Swapping residues on a minibinder against an HhH-GPD domain-containing protein

The target is an HhH-GPD domain-containing protein from a viral metagenome.

Target sequence: MTDTIICISKDYINADDLVGLQEYFADLQESEFSSEPSWDYIFQKVYLHACLKKRATTAEWLIETVFPKLGAIQQIALRQIFSYGKHLLNHTNI

Starting binder sequence: SEEESEALLEEVIAEDTSEEELVRALRELKQRVGRFKEAFEEIMEHAREEGMSEEVVEDFRRMYRRALRFFRRFIRRLRRRIREARRRS

Predicted starting complex, target first:
Amino acid sequence: MTDTIICISKDYINADDLVGLQEYFADLQESEFSSEPSWDYIFQKVYLHACLKKRATTAEWLIETVFPKLGAIQQIALRQIFSYGKHLLNHTNI
Amino acid sequence: SEEESEALLEEVIAEDTSEEELVRALRELKQRVGRFKEAFEEIMEHAREEGMSEEVVEDFRRMYRRALRFFRRFIRRLRRRIREARRRS
Repeated sequence: MTDTIICISKDYINADDLVGLQEYFADLQESEFSSEPSWDYIFQKVYLHACLKKRATTAEWLIETVFPKLGAIQQIALRQIFSYGKHLLNHTNI
Repeated sequence: SEEESEALLEEVIAEDTSEEELVRALRELKQRVGRFKEAFEEIMEHAREEGMSEEVVEDFRRMYRRALRFFRRFIRRLRRRIREARRRS
């Protein structure tokens, strides 16, 4: 389930469809899972992908909406990737 | 922010936190460090594929080293708190 959520989220990001991604996550909040998804891993993969695809607004939305719902240890550790995300968003290919 | 991270850290290592909770936090933190290293490897692979300059690659390496220093400091504080909790038993 975790991998499926990541793949679908990346598809919305590839299409630059933030509204679609937001609606997808809203539907996930209403969903019942046989096993709880690894939300910290989902955030890590999806946020970095948004940065790689230069989707700054989507990356910011993920930090503002998804990141705060993670547990304390997860938030502390995952803040370390924000500098990577910012660098990816500002980088220009040679 | 760095201040938000410190506030959460102080909550995790509060004096009244049980040994069991501290051990669980240490285990979880070590797992997150592994996932962080995975993310770094993915970024470096991307950098190679995209032909990023050595200056950009070195920036990512510096960020990685800085994050590892933070993780080492956090782990040391958790281990110290675990030892303190054990002495109270």

Every structure, contact and outcome described here is a model's prediction; none of it was measured in a laboratory.

Step 1. The baseline, meaning the best design so far, is the starting binder. What happens with threonine in place of Ser5 and asparagine in place of Glu50? Ser5, on the binder's first helix, only lightly meets the target's Ile76 and Arg79. Glu50, on the second helix, hydrogen-bonds to the target's Asn93.

Result: the pair is superior by the score, and both swaps join the baseline. Thr5 now sits firmly against Ile76 and Arg79 and hydrogen-bonds to Arg79, while Asn50 has no lasting contact. Threonine's extra methyl group may help at position 5, but the two swaps came together, so neither can claim the gain.

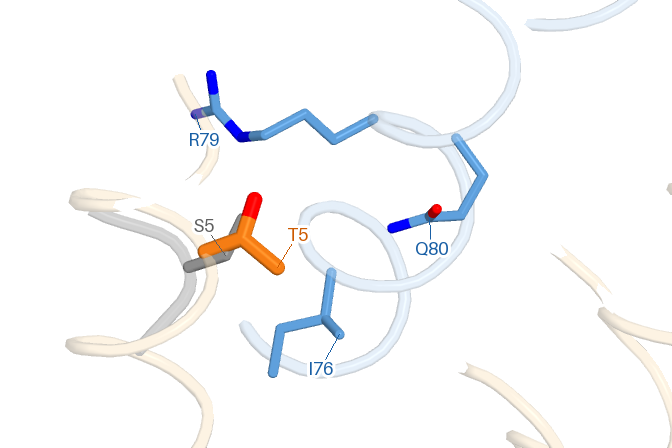
Threonine in place of the binder's Ser5, with the old side chain in gray, the new one in orange and the target's Ile76, Arg79 and Gln80 in blue. Only one of the repeated predictions is pictured each time, with dashes for its possible hydrogen bonds; the description keeps to bonds found in a majority of the models.

Step 2. What does isoleucine do in place of Val56? This residue is on the binder's third helix, lightly touching the target's His87 and His91.

Result: nothing much changes. The design is level with the baseline by the score, and Val56 stays. Ile56 makes a firmer contact with His91, so a slightly larger greasy side chain seems to fit here without earning anything by itself.

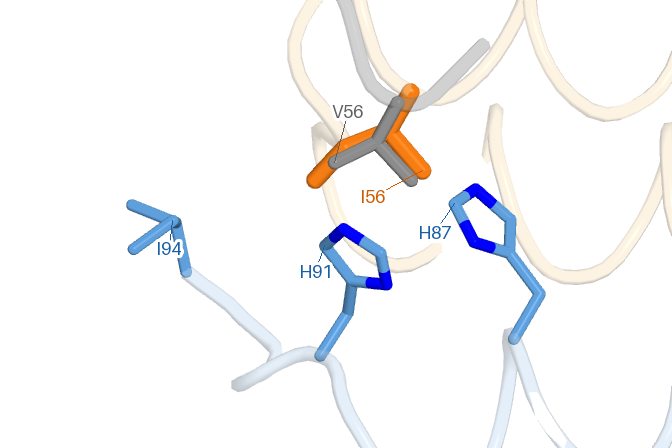
Isoleucine in place of the binder's Val56, near the target's His87, His91 and Ile94.

Step 3. How does the baseline take tyrosine in place of Phe40 together with glutamine in place of Met63? Phe40, on the second helix, lightly touches the target's Tyr84. Met63, on the third, rests against the target's Ser83, Tyr84 and His87.

Result: far inferior by the score, so both swaps are dropped. The model no longer settles on a dependable arrangement, which leaves no new contacts to read. Each swap brings a polar group to a spot held by a nonpolar side chain, a plausible reason for the drop, though the pair cannot be split.

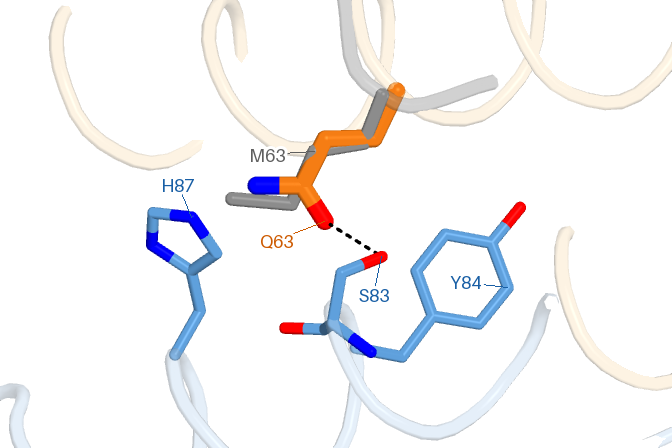
Glutamine in place of the binder's Met63, near the target's Ser83, Tyr84 and His87.

Step 4. What if phenylalanine stands in place of Leu9 and tryptophan in place of Phe36? Leu9, on the first helix, grazes the target's Ile76. Phe36, on the second, lies against the target's Gln80, Ile81 and Tyr84.

Result: by the score this design is inferior, and the baseline stands. Phe9 does press more firmly on Ile76, and Trp36 keeps all three of its partners. Elsewhere, the binder's Leu29 gains the target's Ile73 while Phe74 loses it. Both swaps add bulk, so crowding is a possible cause, but the contacts do not settle it.

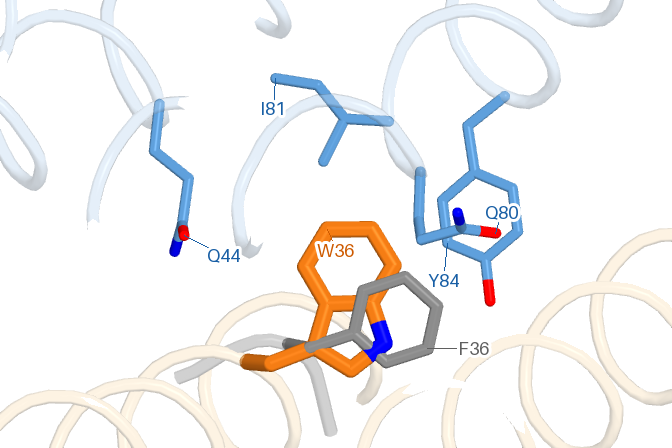
Tryptophan in place of the binder's Phe36, near the target's Gln44, Gln80, Ile81 and Tyr84.

Step 5. Can leucine replace Met63 while methionine replaces Phe71? Met63 touches the target's Ser83, Tyr84 and His87. Phe71, also on the third helix, covers the target's Ala77 and Gln80.

Result: the double swap is inferior by the score and is not kept. Leu63 holds Ser83 and Tyr84 but loses His87. Met71 keeps only a faint touch on Ala77 and lets go of Gln80. The likely reason is this thinner contact, with no way to tell which position matters more.

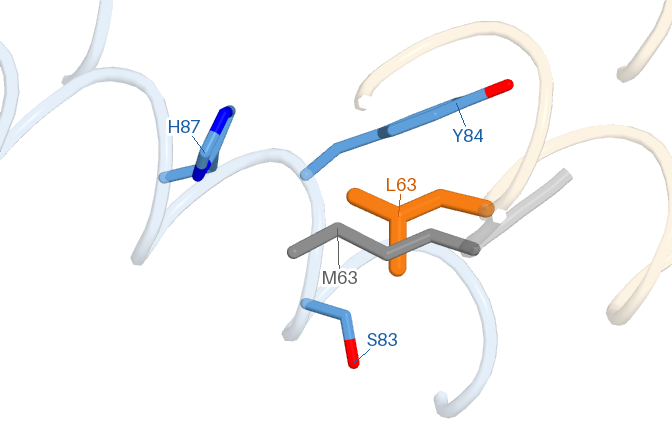
Leucine in place of the binder's Met63, near the target's Ser83, Tyr84 and His87.

Step 6. What follows from phenylalanine in place of Met52 and tryptophan in place of Phe60? Met52 lies in the loop between the second and third helices, against the target's His91. Phe60, on the third helix, touches the target's Tyr84, His87 and Leu88.

Result: this one is far inferior by the score, and the baseline keeps Met52 and Phe60. Yet Phe52 still meets His91, and Trp60 keeps every partner and adds a hydrogen bond to His87. The contacts do not explain the drop. It is a useful warning that an extra predicted hydrogen bond does not guarantee a better design.

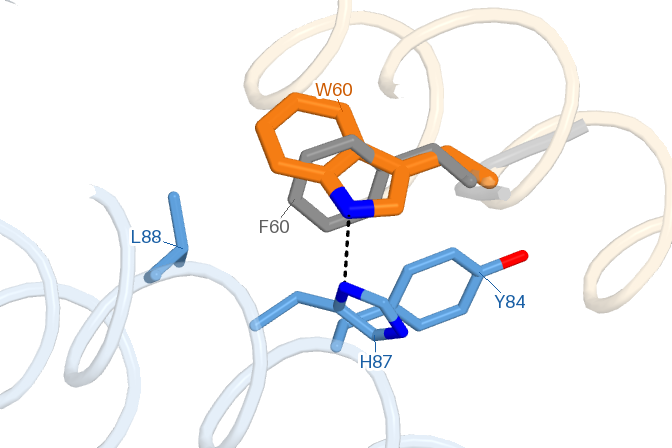
Tryptophan in place of the binder's Phe60, near the target's Tyr84, His87 and Leu88.

Step 7. What does leucine do in place of Phe71, with nothing else altered? The phenylalanine lies over the target's Ala77 and Gln80.

Result: inferior by the score, so Phe71 remains. Because this swap is alone, the loss belongs to it. Leu71 still reaches both Ala77 and Gln80, so the list of partners is unchanged. What has gone is the broad aromatic ring, and its loss is the probable reason.

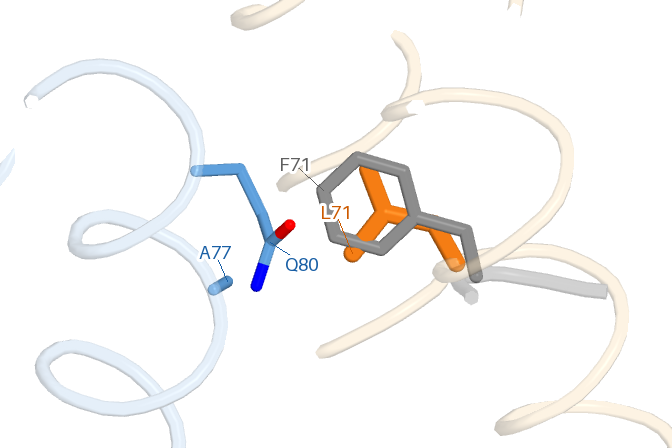
Leucine in place of the binder's Phe71, near the target's Ala77 and Gln80.

Step 8. How does arginine fare in place of Glu42, alongside leucine in place of Met52? Glu42, on the second helix, forms a salt bridge with the target's Lys45. Met52, in the loop, touches the target's His91.

Result: the design is far inferior by the score and is set aside. Again the model gives no arrangement reliable enough to show contacts. Arginine puts a positive charge where a negative one faced Lys45, so repulsion is a reasonable inference, although the loop swap may share the blame.

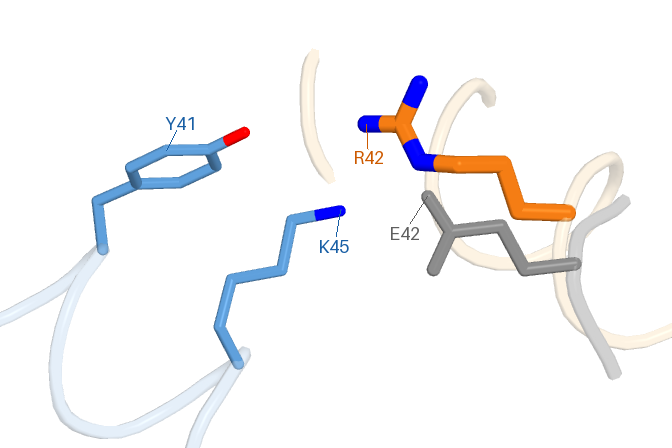
Arginine in place of the binder's Glu42, near the target's Tyr41 and Lys45.

Step 9. What changes with glutamate in place of both Arg72 and Arg83? Both arginines are on the third helix, and neither has a lasting contact with the target.

Result: superior by the score, and both glutamates enter the baseline. They do not touch the target either, and Thr5 even loses its hydrogen bond to Arg79, so the contacts cannot account for the gain. The third helix is crowded with arginines, and easing that pile-up of positive charge may help.

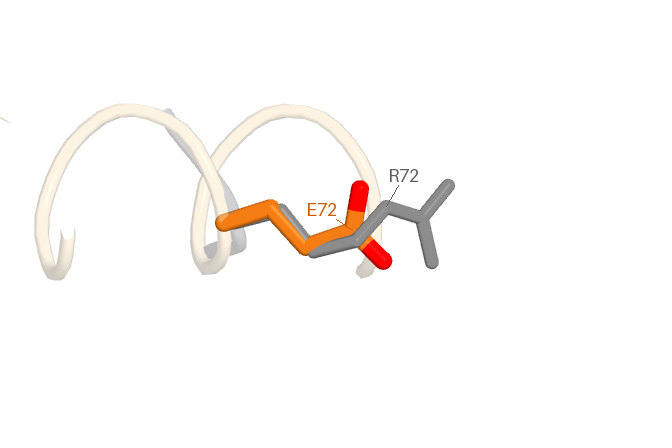
Glutamate in place of the binder's Arg72, with no target residue close enough to be drawn.

Step 10. What if glycine takes the place of Ala67? This small residue on the third helix sits against the target's Gln80.

Result: the single swap is superior by the score, and Gly67 is carried forward. Its contact with Gln80 is fainter than alanine's, while Thr5 regains its hydrogen bond to Arg79. Less bulk beside Gln80 may relieve a tight spot. That is an inference, but the gain itself belongs to this swap.

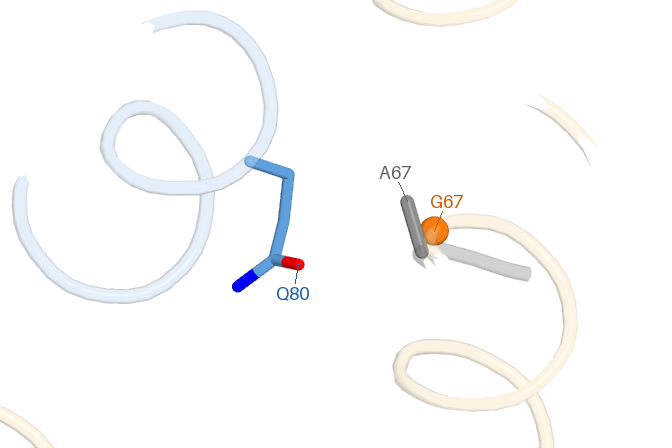
Glycine in place of the binder's Ala67, near the target's Gln80.

Step 11. Does the baseline accept alanine in place of Ser1 and histidine in place of Phe71? Ser1, at the loose start of the chain, grazes the target's Arg79. Phe71 covers the target's Ala77 and Gln80.

Result: far inferior by the score, and neither swap is retained. Ala1 grazes Arg79 just as serine did. His71 stays against Gln80, and its side chain hydrogen-bonds to the backbone of Ala77. Meanwhile Thr5 loses its hydrogen bond to Arg79, and Arg32 loses both its hydrogen bond to the target's Gln44 and its contact with Leu78. Histidine has a ring, but a smaller and more polar one, which may suit this spot poorly.

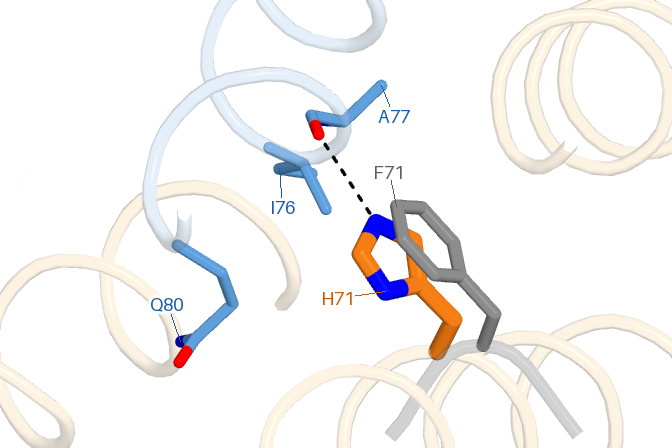
Histidine in place of the binder's Phe71, near the target's Ile76, Ala77 and Gln80.

Step 12. What comes of leucine in place of Phe36 with lysine in place of Glu42? Phe36 touches the target's Gln80, Ile81 and Tyr84, and Glu42 is salt-bridged to the target's Lys45.

Result: by the score the pair is far inferior, so the baseline is unchanged. Leu36 loses Ile81, and Lys42 has no lasting contact. The binder's Glu28 also loses Ile73, and Arg32 loses Gln44 and Leu78. Lysine facing lysine offers like charges instead of a salt bridge, a likely part of the trouble, though the smaller side chain at 36 came with it.

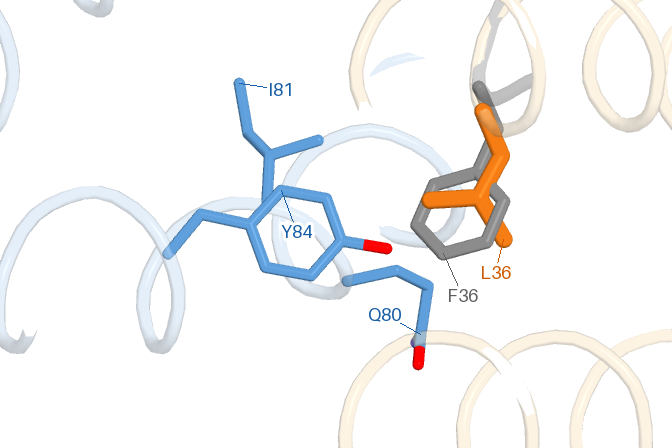
Leucine in place of the binder's Phe36, near the target's Gln80, Ile81 and Tyr84.

Step 13. How does lysine in place of Gly34 combine with leucine in place of Phe74? Gly34, on the second helix, has no lasting contact with the target. Phe74, on the third, lies against the target's Ile73 and Ile76.

Result: superior by the score, and both swaps are kept. Lys34 still makes no lasting contact, and Leu74 only grazes Ile76. Thr5 gains Ile76, while Glu28 loses Ile73. On balance the contacts do not explain the improvement, and the two swaps cannot be told apart.

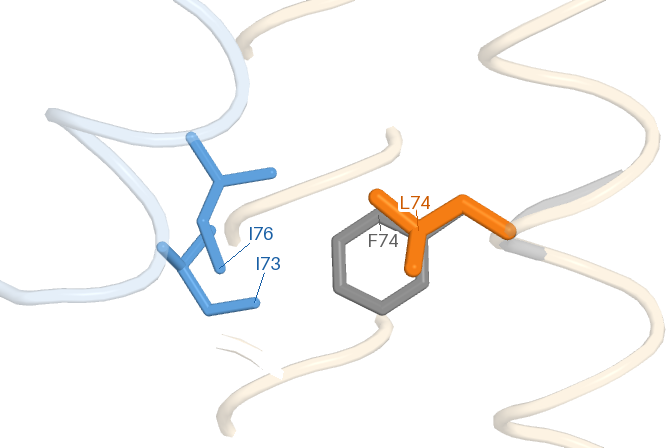
Leucine in place of the binder's Phe74, near the target's Ile73 and Ile76.

Step 14. What is the effect of glutamate in place of Asn50 and isoleucine in place of Met63? Asn50 has no lasting contact, and Met63 touches the target's Ser83, Tyr84 and His87.

Result: the score puts this design level with the baseline, which stays as it was. Ile63 keeps all three partners, and Glu50 stays free of the target. Phe36 gains a hydrogen bond from its backbone to Tyr84, and Ala39 gains contact with Tyr84, but Asp59 loses its hydrogen bond to His87. Isoleucine is nonpolar like methionine, which probably helps it fit.

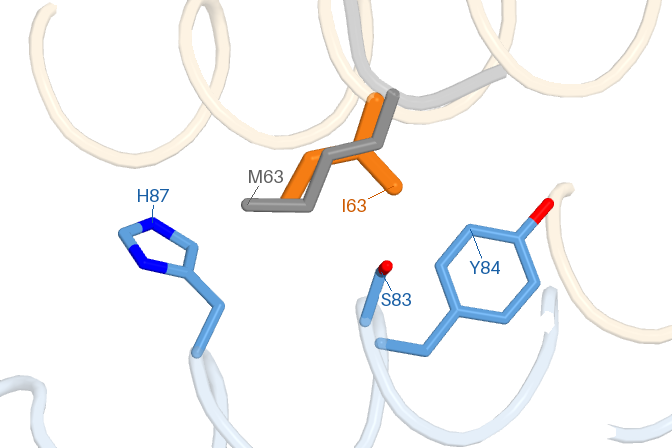
Isoleucine in place of the binder's Met63, near the target's Ser83, Tyr84 and His87.

Step 15. The baseline has changed since isoleucine was first placed at position 56. Does the same swap, isoleucine in place of Val56, act differently now? Val56 rests against the target's His91.

Result: no real difference appears; the design is level with the baseline by the score, and valine stays for now. Ile56 also rests against His91. Two similar greasy side chains seem interchangeable here.

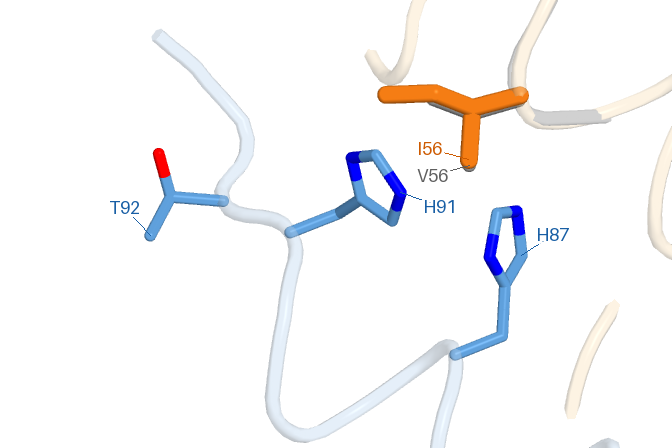
Isoleucine in place of the binder's Val56 in the updated baseline, near the target's His87, His91 and Thr92.

Step 16. What if three swaps arrive together: isoleucine in place of Leu9, valine in place of Thr17 and isoleucine in place of Val56? Leu9 grazes the target's Ile76, Thr17 sits in a loop without lasting contact, and Val56 meets the target's His91.

Result: the trio is superior by the score, and all three swaps are carried forward. Ile9 now lies firmly against Ile76, Val17 remains clear of the target, and Ile56 keeps His91. Thr5 loses Ile76, and Ile43 loses Leu88. Greasy contact between Ile9 and Ile76 may contribute, but the swaps at 9 and 17 were never separated. The one at 56 showed no gain when made alone.

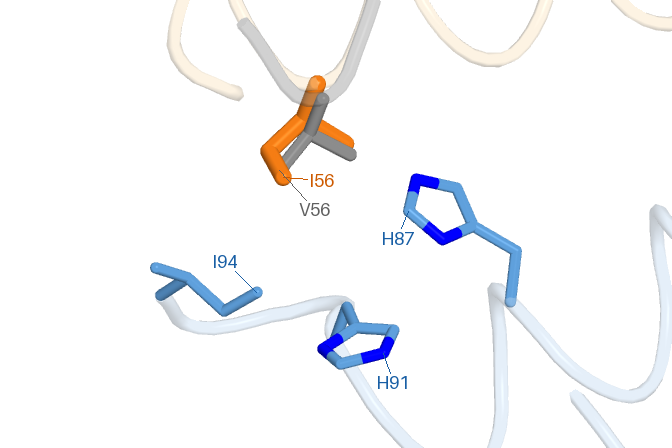
Isoleucine in place of the binder's Val56, made alongside swaps at Leu9 and Thr17, near the target's His87, His91 and Ile94.

Step 17. How does the baseline respond to leucine in place of Ala25 and lysine in place of Glu28? Both residues are on the second helix, and both touch the target's Ile73.

Result: far inferior by the score, so Ala25 and Glu28 stay. Leu25 and Lys28 still touch Ile73, but the binder's Val12 loses that same residue and Arg32 loses Gln74. The larger leucine may crowd Val12 away from Ile73; the reversed charge at 28 could matter too.

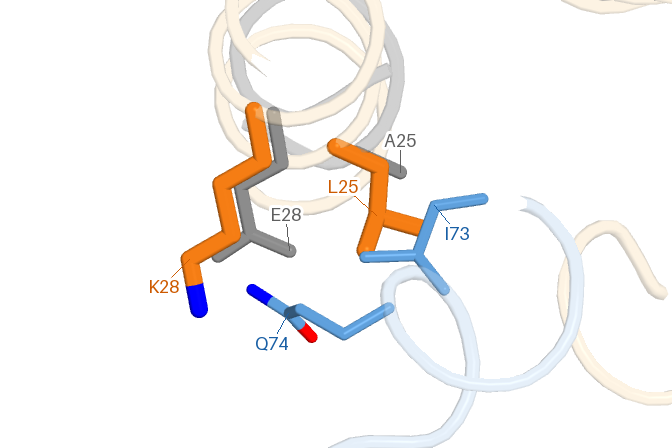
Lysine in place of the binder's Glu28 and leucine in place of Ala25, near the target's Ile73 and Gln74.

Step 18. What happens with arginine in place of Glu28 and valine in place of Arg32? Glu28 touches the target's Ile73. Arg32, one helical turn along, has a salt bridge with the target's Asp40, a hydrogen bond to Gln44, and contacts with Gln74, Ala77 and Leu78.

Result: the design is far inferior by the score and goes no further. Arg28 still meets Ile73, but Val32 retains only Ala77 and Leu78, and Phe40 loses Tyr84. Valine has no charge to offer Asp40, the likeliest reason, with the swap at 28 as a possible partner in the loss.

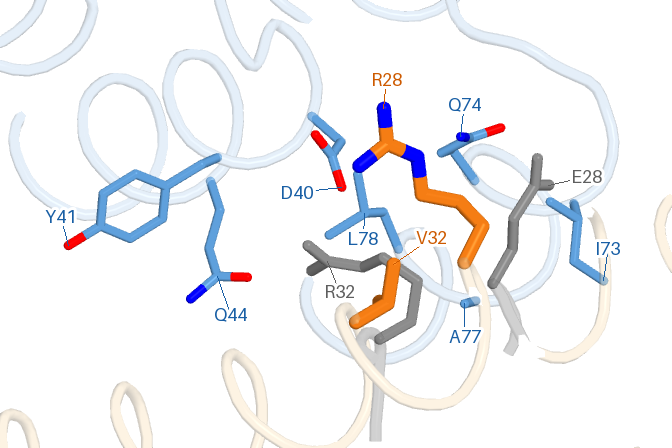
Valine in place of the binder's Arg32 and arginine in place of Glu28, near the target's Asp40, Tyr41, Gln44, Ile73, Gln74, Ala77 and Leu78.

Step 19. Can isoleucine stand in place of Phe36 while threonine stands in place of Glu42? Phe36 touches the target's Gln80, Ile81 and Tyr84, and Glu42 holds its salt bridge with the target's Lys45.

Result: once more the score is far inferior, and the baseline stands. Ile36 loses Tyr84, and Thr42 only grazes Lys45 and Leu52. Ile43 gains Leu88, but Arg32 loses Gln74, Phe40 loses Tyr84 and Phe70 loses Gln80. Threonine carries no charge to pair with Lys45, and isoleucine lacks the ring; either could underlie the drop.

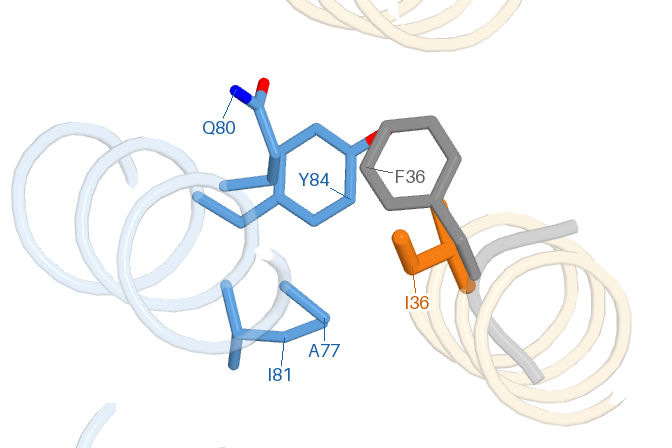
Isoleucine in place of the binder's Phe36, near the target's Ala77, Gln80, Ile81 and Tyr84.

The best design overall is therefore the baseline set at step 16. It carries Thr5, Ile9, Val17, Lys34, Asn50, Ile56, Gly67, Glu72, Leu74 and Glu83, and it is far superior to the starting binder by the score. Whether it truly binds is unknown.

Final binder sequence: SEEETEALIEEVIAEDVSEEELVRALRELKQRVKRFKEAFEEIMEHARENGMSEEIVEDFRRMYRRGLRFFERLIRRLRRRIEEARRRS

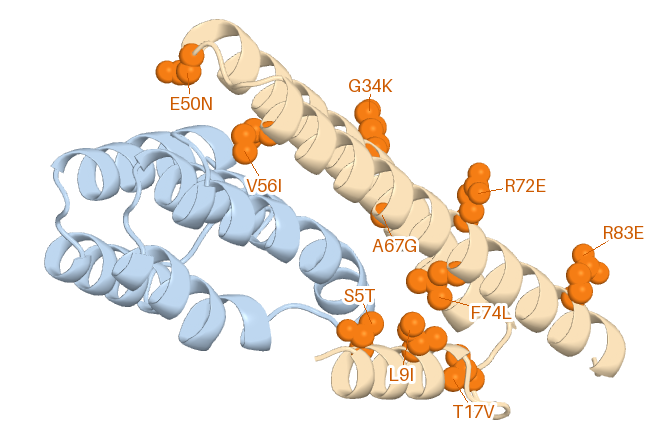
The whole final complex, with the target in pale blue, the binder in pale orange and the side chains that differ from the start shown as orange spheres.

What does this target want from a binder? The predictions favor a nonpolar surface framed by well-placed charges. Phe71 has the clearest support: leucine alone is inferior there, and methionine and histidine also fail in pairs, so a large, nonpolar aromatic ring over the target's Ala77 and Gln80 looks best. Phe36 probably needs its ring too, since tryptophan, leucine and isoleucine all sit in losing designs, though always beside another swap.

For charge, the predictions favor a negative side chain at 42, facing the target's Lys45. Arginine, lysine and threonine there all come with large losses, each time in a pair. Arg32, facing Asp40 and Gln44, looks worth keeping on the strength of one paired test. Ala25 and Glu28 are also best left alone, with less certainty about which of them matters.

Some positions are more forgiving. Position 56 takes valine or isoleucine against His91. Position 63 seems to accept methionine or isoleucine, while the designs with leucine or glutamine lose ground alongside other swaps. Glycine at 67 is favored over alanine, a gain that stands on its own. Away from the target, glutamates at 72 and 83 are favored as a pair, a reminder that contacts are not the whole story.

The things to avoid are a lost or reversed charge opposite Lys45, a smaller or more polar side chain in place of Phe71, and trust in contact lists alone: tryptophan at 60 gains a hydrogen bond within a design that falls far behind. Leu8, Val12, Arg35, Ile43, His46 and Phe70 also touch the target in the final model, but they were never swapped, so their importance remains open.